Biochemist: The target is the sulfur carrier protein ThiS from the PVC group, possibly just one domain of it: MPKVILNGKETEFAEGENLQSFLRSRKPGVKNLIIEWNGKILTEKDPLETFTLKDGDTLNLFSMVGGG

The starting design is a 90-residue minibinder: QNFYIFSRKELQRAERRFKIVMIYLYKELFPDATSEEALEFLKDHGLYDEYFPKFIERLRKYPTPPSDKELVRVANNALKNVKDKILELQ

Backbone model:
């Protein structure tokens, strides 16, 4: 079972799943998302469908919603 | 001051969150930039050194170590004018 470390918690993903598919299924409707993938900072404007998840990847997500 | 209230680990965690918010704000202006390019620009033009102390000063007002979510919020507040500064350098 391939897993990523999503905000410090192991989370299963389908073999060959890309980052866009993963985020849409697990974090639907989240806007203004900061994505840290294996130390790389991505936004919704990056081609997320081109980034294939690997077993053991680290993924940290932060929302800028809420002002401040 | 309040530096000794935050452990080395907490300060490293806080700085990591500050960096990701800076990179995110840069990439909002320049979506094709890599994280490395964004951070290099911010450091080379003195913006990292200008804003990091402002972020740290805001954290000193917290009675306990802030959560990751709070760190991102505080960083965003400290960096509210950074996009304007980036555009002035263009």
């Amino acid at each position: 079972m391939p897993k990523v470390i999503l905000n410090g918690k192991e989370t299963e993903f389908a073999e060959g799943e890309n980052l866009q598919s993963f985020l849409r299924s697990r974090k639907p409707g989240v806007k203004n998302l900061i994505i840290e993938w294996n130390g790389k900072i991505l936004t919704e404007k990056d081609p997320l469908e081109t980034f294939t998840l690997k077993d053991g990847d680290t993924l940290n997500l932060f929302s800028m919603v809420g002002g401040g | 001051q309040n530096f000794y209230i935050f452990s080395r680990k907490e300060l490293q965690r806080a700085e990591r969150r500050f960096k990701i918010v800076m990179i995110y704000l840069y990439k909002e202006l320049f979506p094709d930039a890599t994280s490395e390019e964004a951070l290099e620009f911010l450091k080379d033009h003195g913006l990292y050194d200008e804003y990091f102390p402002k972020f740290i000063e805001r954290l000193r007002k917290y009675p306990t170590p802030p959560s990751d979510k709070e760190l991102v919020r505080v960083a965003n507040n400290a960096l509210k004018n950074v996009k304007d500064k980036i555009l002035e350098l263009q």

How does it sit?

Structural biologist: Every structure and outcome here is a computed prediction, untested by experiment. The binder lies across the target's strands and neighbouring loops. From its first helix, Arg17, Ile20, Ile23 and Tyr24 cover a hydrophobic surface formed by target Ile34, Ile41, Phe62 and Met64. Its second helix reaches the backbone of target Ile41, and its fourth meets target Phe62 and Met64.

Biochemist: Binder Arg17 rests on target Phe62, and binder Tyr24 on target Ile34, Thr43 and Met64. How does R17Y+Y24H affect the favourability of binding?

Structural biologist: It is predicted to fall sharply. No reliable pose emerges. Histidine may cover that hydrophobic patch less well than tyrosine, but either edit could be responsible.

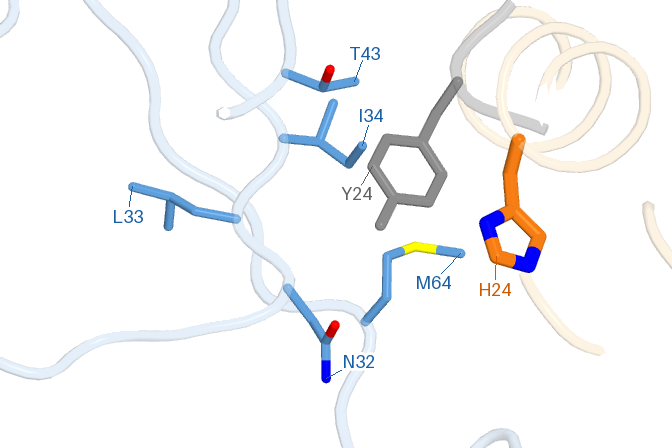
Y24H near target Ile34, Thr43 and Met64, with the old side chain gray, the new one orange and target residues blue. Only one of the repeated predictions is pictured each time, with dashes for its possible hydrogen bonds; the discussion ignores those that don't recur across predictions.

Biochemist: Binder Lys27 touches target Thr43 and forms a salt bridge with target Asp46, while binder Glu28 grazes target Lys45. How does K27R+E28M look?

Structural biologist: Very promising: predicted binding improves greatly, making this the best design so far. Arg27 keeps the salt bridge and hydrogen-bonds to the backbone of target Ile41. Met28 lies along target Thr43, Glu44 and Lys45, with a backbone hydrogen bond to the last. Binder Tyr24 also gains a hydrogen bond to target Glu44. Arginine's additional donors and methionine's flexible, nonpolar chain probably secure this loop together.

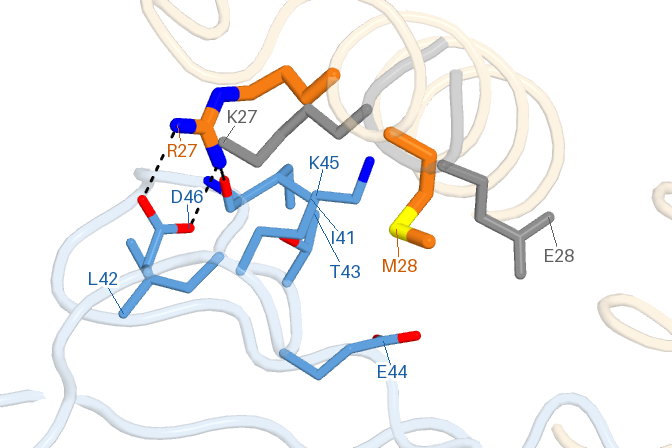
K27R+E28M beside the target stretch from Ile41 to Asp46.

Biochemist: With those carried forward, binder Ile20 contacts target Ile34, Ile41 and Phe62, and binder Pro31, in a loop, contacts target Lys45. Is I20D+P31K tolerated?

Structural biologist: No, much of the predicted affinity is lost, and the binder's placement becomes uncertain. Burying aspartate among hydrophobic groups is probably costly, and the new lysine may repel target Lys45.

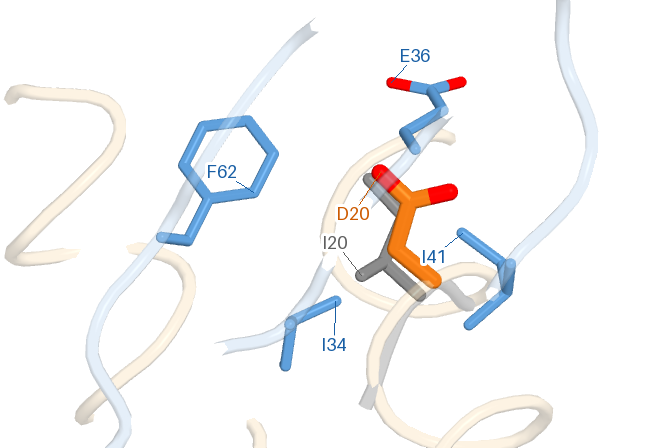
I20D among target Ile34, Glu36, Ile41 and Phe62.

Biochemist: I20A+S35T changes that same isoleucine, plus binder Ser35 in the second helix, which hydrogen-bonds to the backbone of target Ile41. Tell me if it compromises binding.

Structural biologist: It doesn't; it strengthens predicted binding, and both edits stay. Ala20 only brushes target Ile34 and Ile41, and Thr35 keeps the hydrogen bond. Binder Val21 now reaches target Ile34 and Met64, and binder Asp68 reaches target Phe62. The smaller alanine may let its neighbours settle closer, though threonine could contribute too.

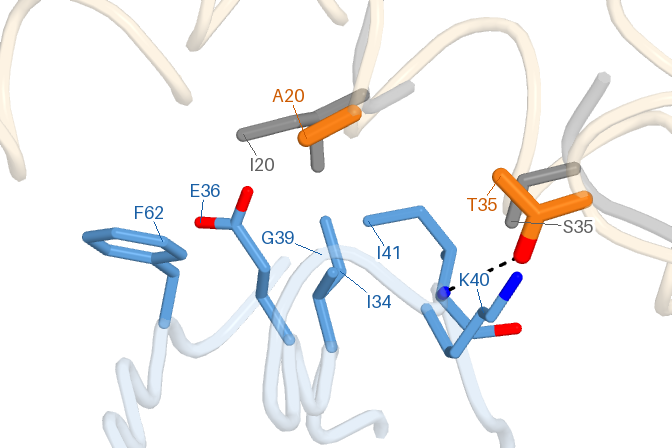
I20A+S35T with target Ile34, Lys40, Ile41 and Phe62.

Biochemist: Binder Ile23 leans on target Ile41, and binder Val72, in the fourth helix, on target Phe62. Does I23R+V72Q impair binding?

Structural biologist: Yes, modelled binding is severely impaired, with no dependable pose. Both edits put polar groups against hydrophobic partners, which is the likely problem.

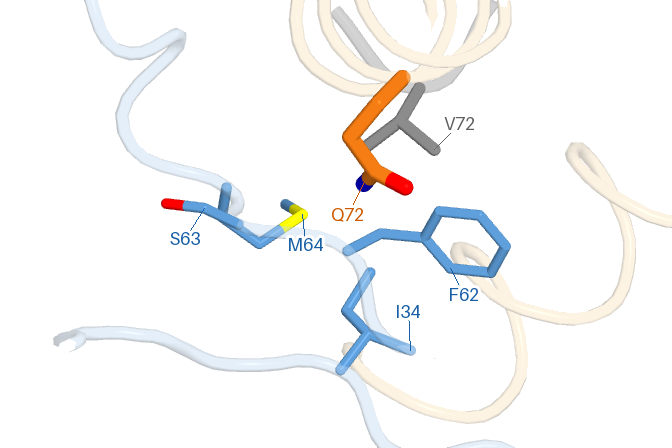
V72Q overlaid on the earlier pose, near target Ile34, Phe62 and Met64.

Biochemist: I23Y+N76M alters the binder's contacts with target Ile41 and Met64, respectively. Would dropping it mean missing a better binder?

Structural biologist: No, drop it; predicted binding declines steeply. The complex is too uncertain to read contacts from. Tyrosine may be too bulky there, or methionine may sacrifice a useful polar group.

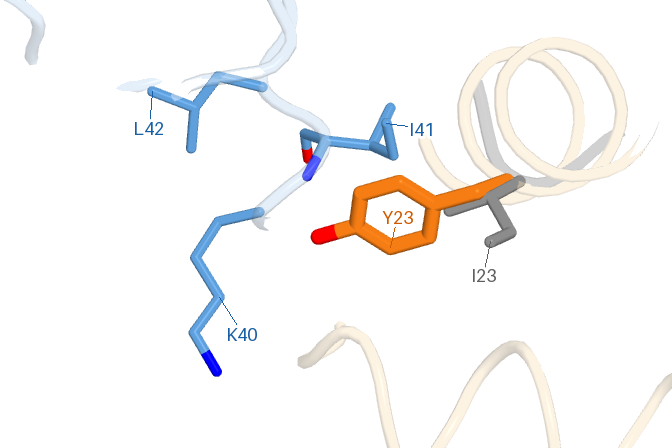
I23Y overlaid on the earlier pose, beside target Lys40, Ile41 and Leu42.

Biochemist: Binder Arg16 and Lys69 have no steady partners, Ala20 skims target Ile34 and Ile41, and Pro31 meets target Lys45. What does R16K+A20E+P31W+K69L do to the favourability of binding?

Structural biologist: It goes far down in the prediction, leaving no trustworthy pose. Four edits obscure the cause, but A20E, like I20D, points an acid toward a hydrophobic surface.

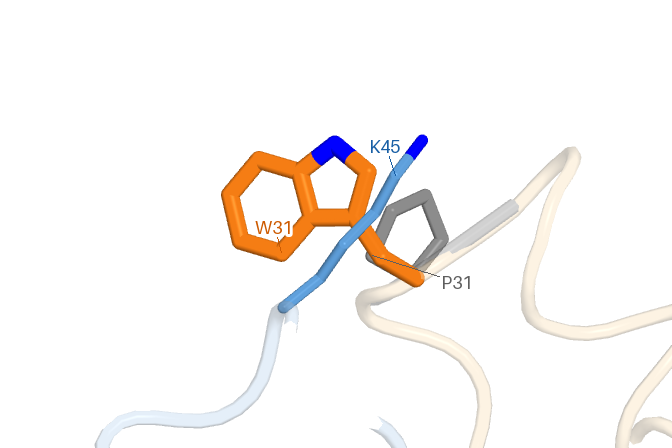
P31W overlaid on the earlier pose, next to target Lys45.

Biochemist: Binder Met28 lines the target loop from Thr43 to Lys45, and binder Val72 touches target Phe62. How does M28A+V72E look?

Structural biologist: Poor; computed binding deteriorates badly. Ala28 loses the loop, although Glu72 still touches target Phe62. Binder Ala20 gains contact with that ring, but binder Asp68 loses it, and binder Pro31 leaves target Lys45. Alanine seems too short for the loop, and glutamate may suit the ring poorly.

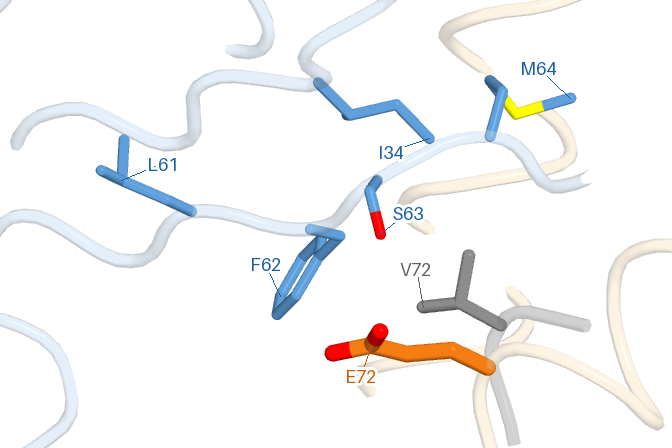
V72E with target Ile34, Phe62, Ser63 and Met64.

Biochemist: M28K+E50K replaces that loop-binding methionine and binder Glu50, a third-helix residue without steady target contact. Is it tolerated without loss of affinity?

Structural biologist: No, a large loss is predicted, and no convincing pose appears. Lys28 could repel target Lys45, though the charge reversal at binder position 50 might also matter.

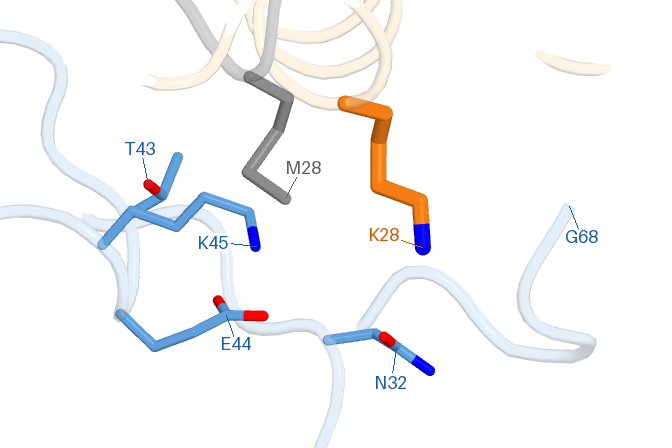
M28K near target Thr43, Glu44 and Lys45.

Biochemist: Binder Arg17 and Val72 both press against target Phe62. Tell me if R17S+V72N compromises binding.

Structural biologist: Yes, predicted binding is heavily compromised. Ser17 hardly reaches the ring, and binder Asp68 loses it. Asn72 keeps that contact and adds a hydrogen bond to the backbone of target Ser63. Apparently the new bond cannot repay thinner coverage of the ring.

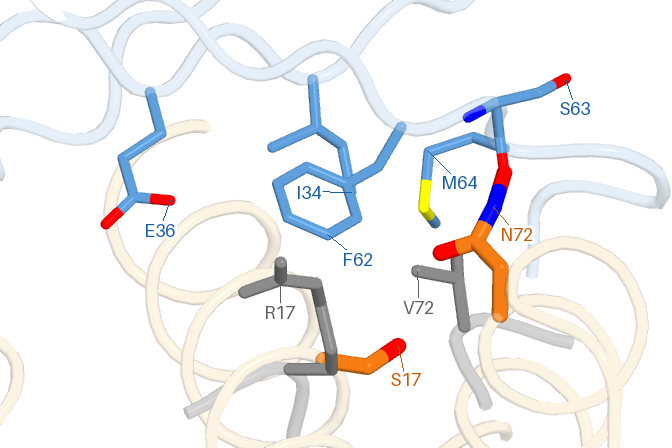
R17S+V72N around target Ile34, Glu36, Phe62 and Ser63.

Biochemist: Binder Ala20 lightly touches target Ile34 and Ile41, and binder Thr35 bonds to the latter's backbone. Does A20M+T35S impair binding?

Structural biologist: Yes, it is predicted to, though less severely than the previous step. Met20 contacts target Ile34, Ile41 and Phe62, but binder Val21 loses target Ile34 and Met64, and Ser35 lacks the hydrogen bond. Like the original isoleucine, methionine may prop the helix away, gaining contacts at its neighbour's expense.

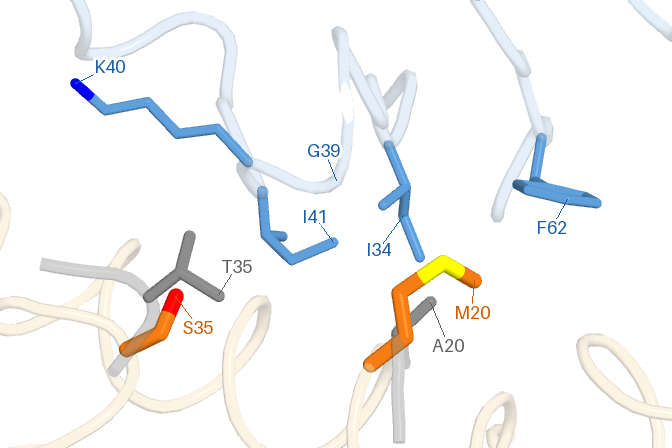
A20M+T35S with target Ile34, Lys40, Ile41 and Phe62.

Biochemist: M28R+V72M again changes the binder residues on the target's Thr43 to Lys45 loop and on its Phe62. Would I miss a better binder by leaving it out?

Structural biologist: No, expected binding is far weaker. Met72 still meets the ring, but Arg28 finds no steady partner, and binder Val21 loses target Ile34. Losing the loop contact is a plausible cause; length alone seems insufficient at binder position 28.

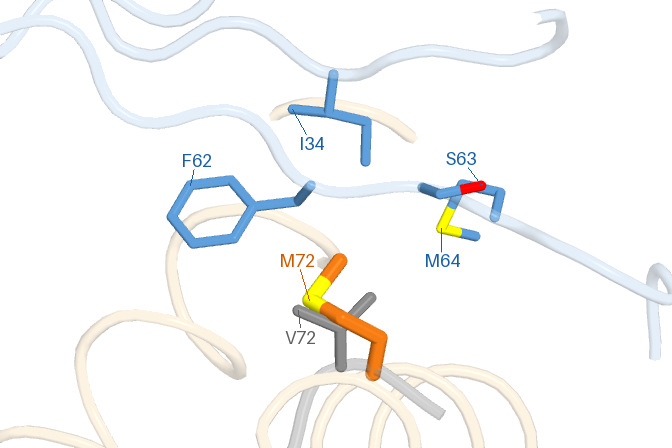
V72M beside target Ile34, Phe62 and Met64.

Biochemist: Binder Arg17 touches target Phe62, Arg27 holds target Ile41 and Asp46, and Pro31 meets target Lys45. Binder Glu36 has no steady partner. How does R17E+R27M+P31S+E36R affect the favourability of binding?

Structural biologist: It drops greatly in the prediction, with no settled placement. Methionine cannot reproduce Arg27's polar links, and Glu17 may repel the target's own Glu36, but the effects cannot be separated.

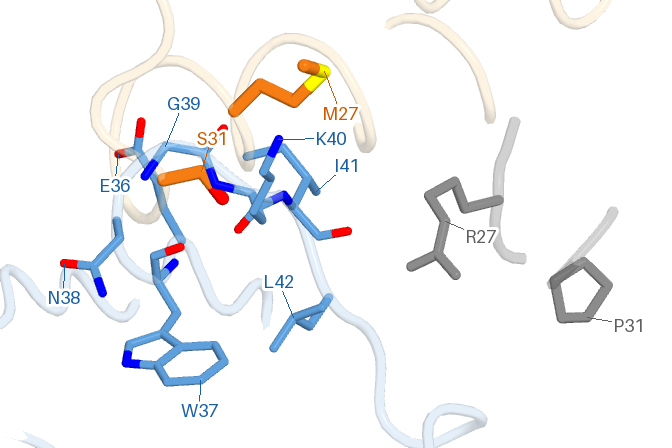
R27M+P31S overlaid on the earlier pose, with the target stretch from Glu36 to Leu42.

Biochemist: Neither binder Tyr4, in a loop, nor Val74, in the fourth helix, steadily touches the target. How does Y4D+V74I look?

Structural biologist: Unremarkable, with predicted binding about the same, so neither edit is kept. Both new residues also lack steady contacts. Binder Val21 loses target Ile34, apparently at little cost.

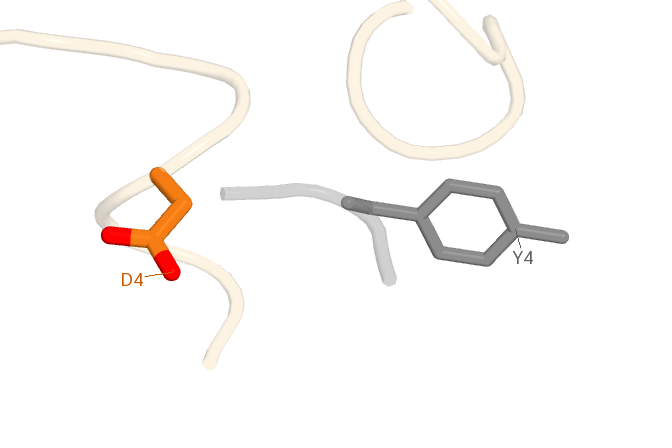
Y4D with the old binder overlaid on the new pose, and no target residue close enough to draw.

Biochemist: Binder Arg17, Ile23 and Tyr24 cover the target's hydrophobic surface, while Arg27 links target Ile41 and Asp46. Is R17M+I23F+Y24F+R27F tolerated?

Structural biologist: No, computed affinity falls a long way, and the pose is unreliable. These edits remove the tyrosine hydroxyl and both arginines' charges, so extra hydrophobicity probably cannot replace specific polar contacts.

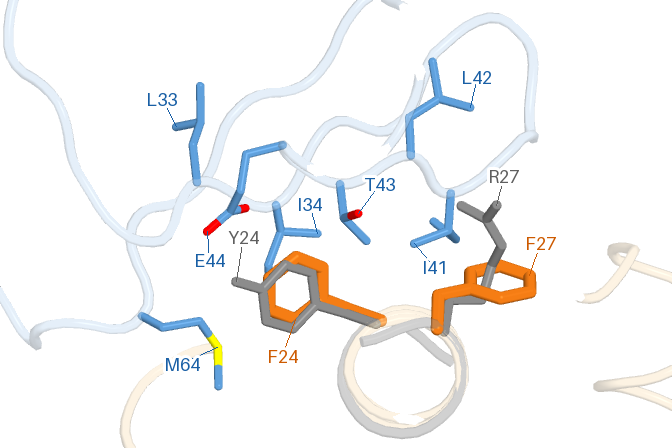
Y24F+R27F overlaid on the earlier pose, near target Ile34, Ile41, Thr43 and Glu44.

Biochemist: Binder Gln12 in the first helix, Glu40 in the second, and Lys69 and Glu88 in the fourth all lack steady target contacts. Tell me if Q12R+E40A+K69Q+E88A compromises binding.

Structural biologist: It doesn't; modelled binding strengthens, and all four edits join the best design so far. Gln69 rests against target Ser63 and hydrogen-bonds to its backbone, while the others still make no steady contact. That bond is a plausible explanation, although changes in overall charge or helix stability could share the credit.

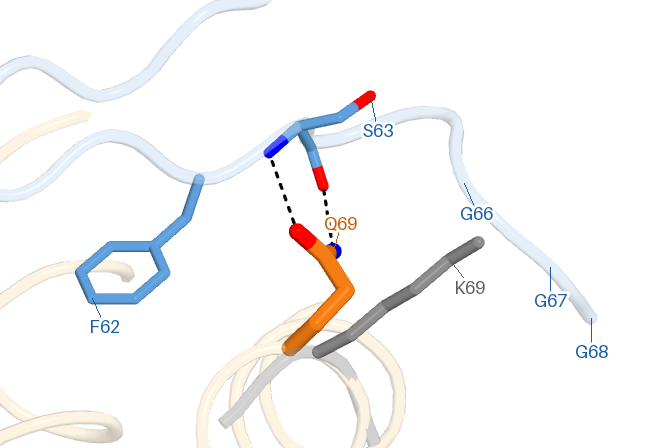
K69Q near target Phe62, Ser63 and Gly66 to Gly68.

Biochemist: Binder Arg27 pairs with target Asp46 and the backbone of target Ile41, whereas binder Arg73 has no steady partner. Does R27E+R73Y impair binding?

Structural biologist: Yes, predicted binding is greatly impaired, and no clear pose remains. Glu27 would face another acid in target Asp46, probably turning attraction into repulsion. The tyrosine's part is unknown.

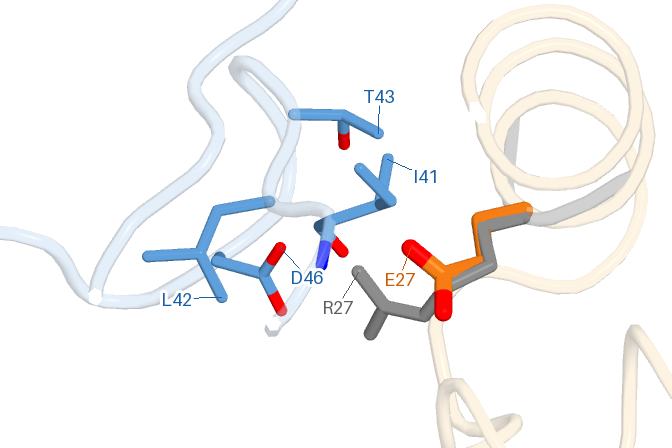
R27E overlaid on the earlier pose, with target Ile41, Thr43 and Asp46.

Biochemist: V21Y+R73Q changes binder Val21, which sits on target Ile34 and Met64, along with that same Arg73. If I drop it, do I miss a better binder?

Structural biologist: No, binding is expected to decline sharply, and the binder cannot be placed reliably. Tyrosine may simply be too large for the space valine fills.

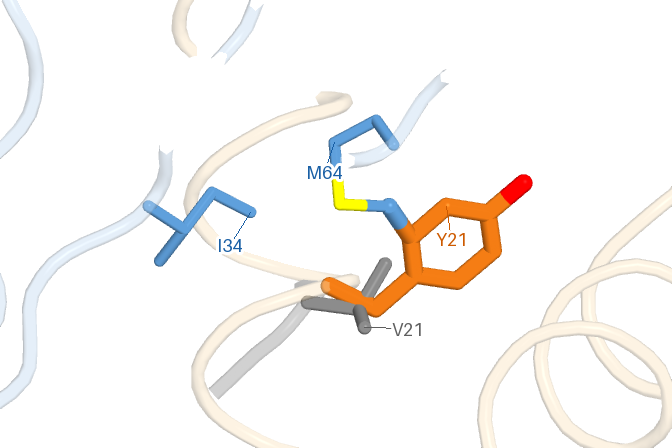
V21Y beside target Ile34 and Met64.

Biochemist: Which design is best overall?

Structural biologist: The one carrying Q12R+I20A+K27R+E28M+S35T+E40A+K69Q+E88A. It has a confidently modelled interface and is predicted to bind far better than the start: QNFYIFSRKELRRAERRFKAVMIYLYRMLFPDATTEEALAFLKDHGLYDEYFPKFIERLRKYPTPPSDQELVRVANNALKNVKDKILALQ

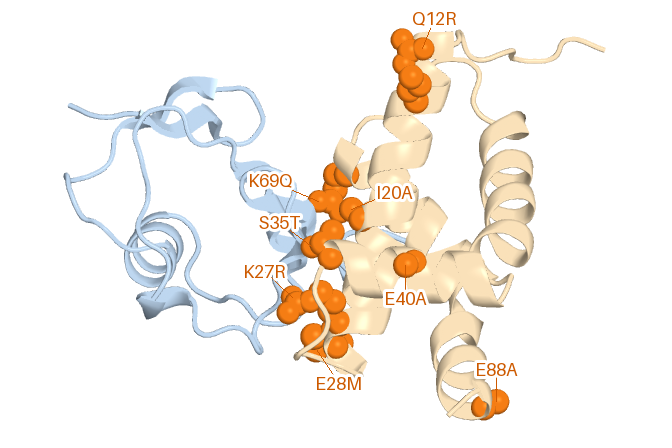
The final complex, with the target pale blue, the binder pale orange and side chains that differ from the start as orange spheres.

Biochemist: So what does this target want from a binder?

Structural biologist: The predictions favor a snug hydrophobic centre bordered by polar anchors, though grouped edits make each preference an inference. In the centre, they favor small Ala20 beside compact Val21 and Ile23, with Tyr24 and Leu25 completing the binder's cover of target Ile34, Ile41 and Met64. Binder Arg17, Asp68 and Val72 surround target Phe62, and the arginine also forms a salt bridge with target Glu36.

At the target's Thr43 to Asp46 loop, they favor binder Arg27 for charge pairing, long, nonpolar Met28 for packing, and Pro31 alongside. Exposed target backbone offers further hydrogen bonds: binder Arg27 and Thr35 reach target Ile41, Gln69 reaches target Ser63, and Asn76 reaches target Met64. Binder Glu36 adds a salt bridge to target Lys40.

On the binder, the predictions argue against acids or bulk at position 20, large replacements at 21 and 23, loss of the positive charge at 27, short or charged residues at 28, and replacing Arg17, Tyr24 or Val72. They favor a new contact only when the surrounding fit survives.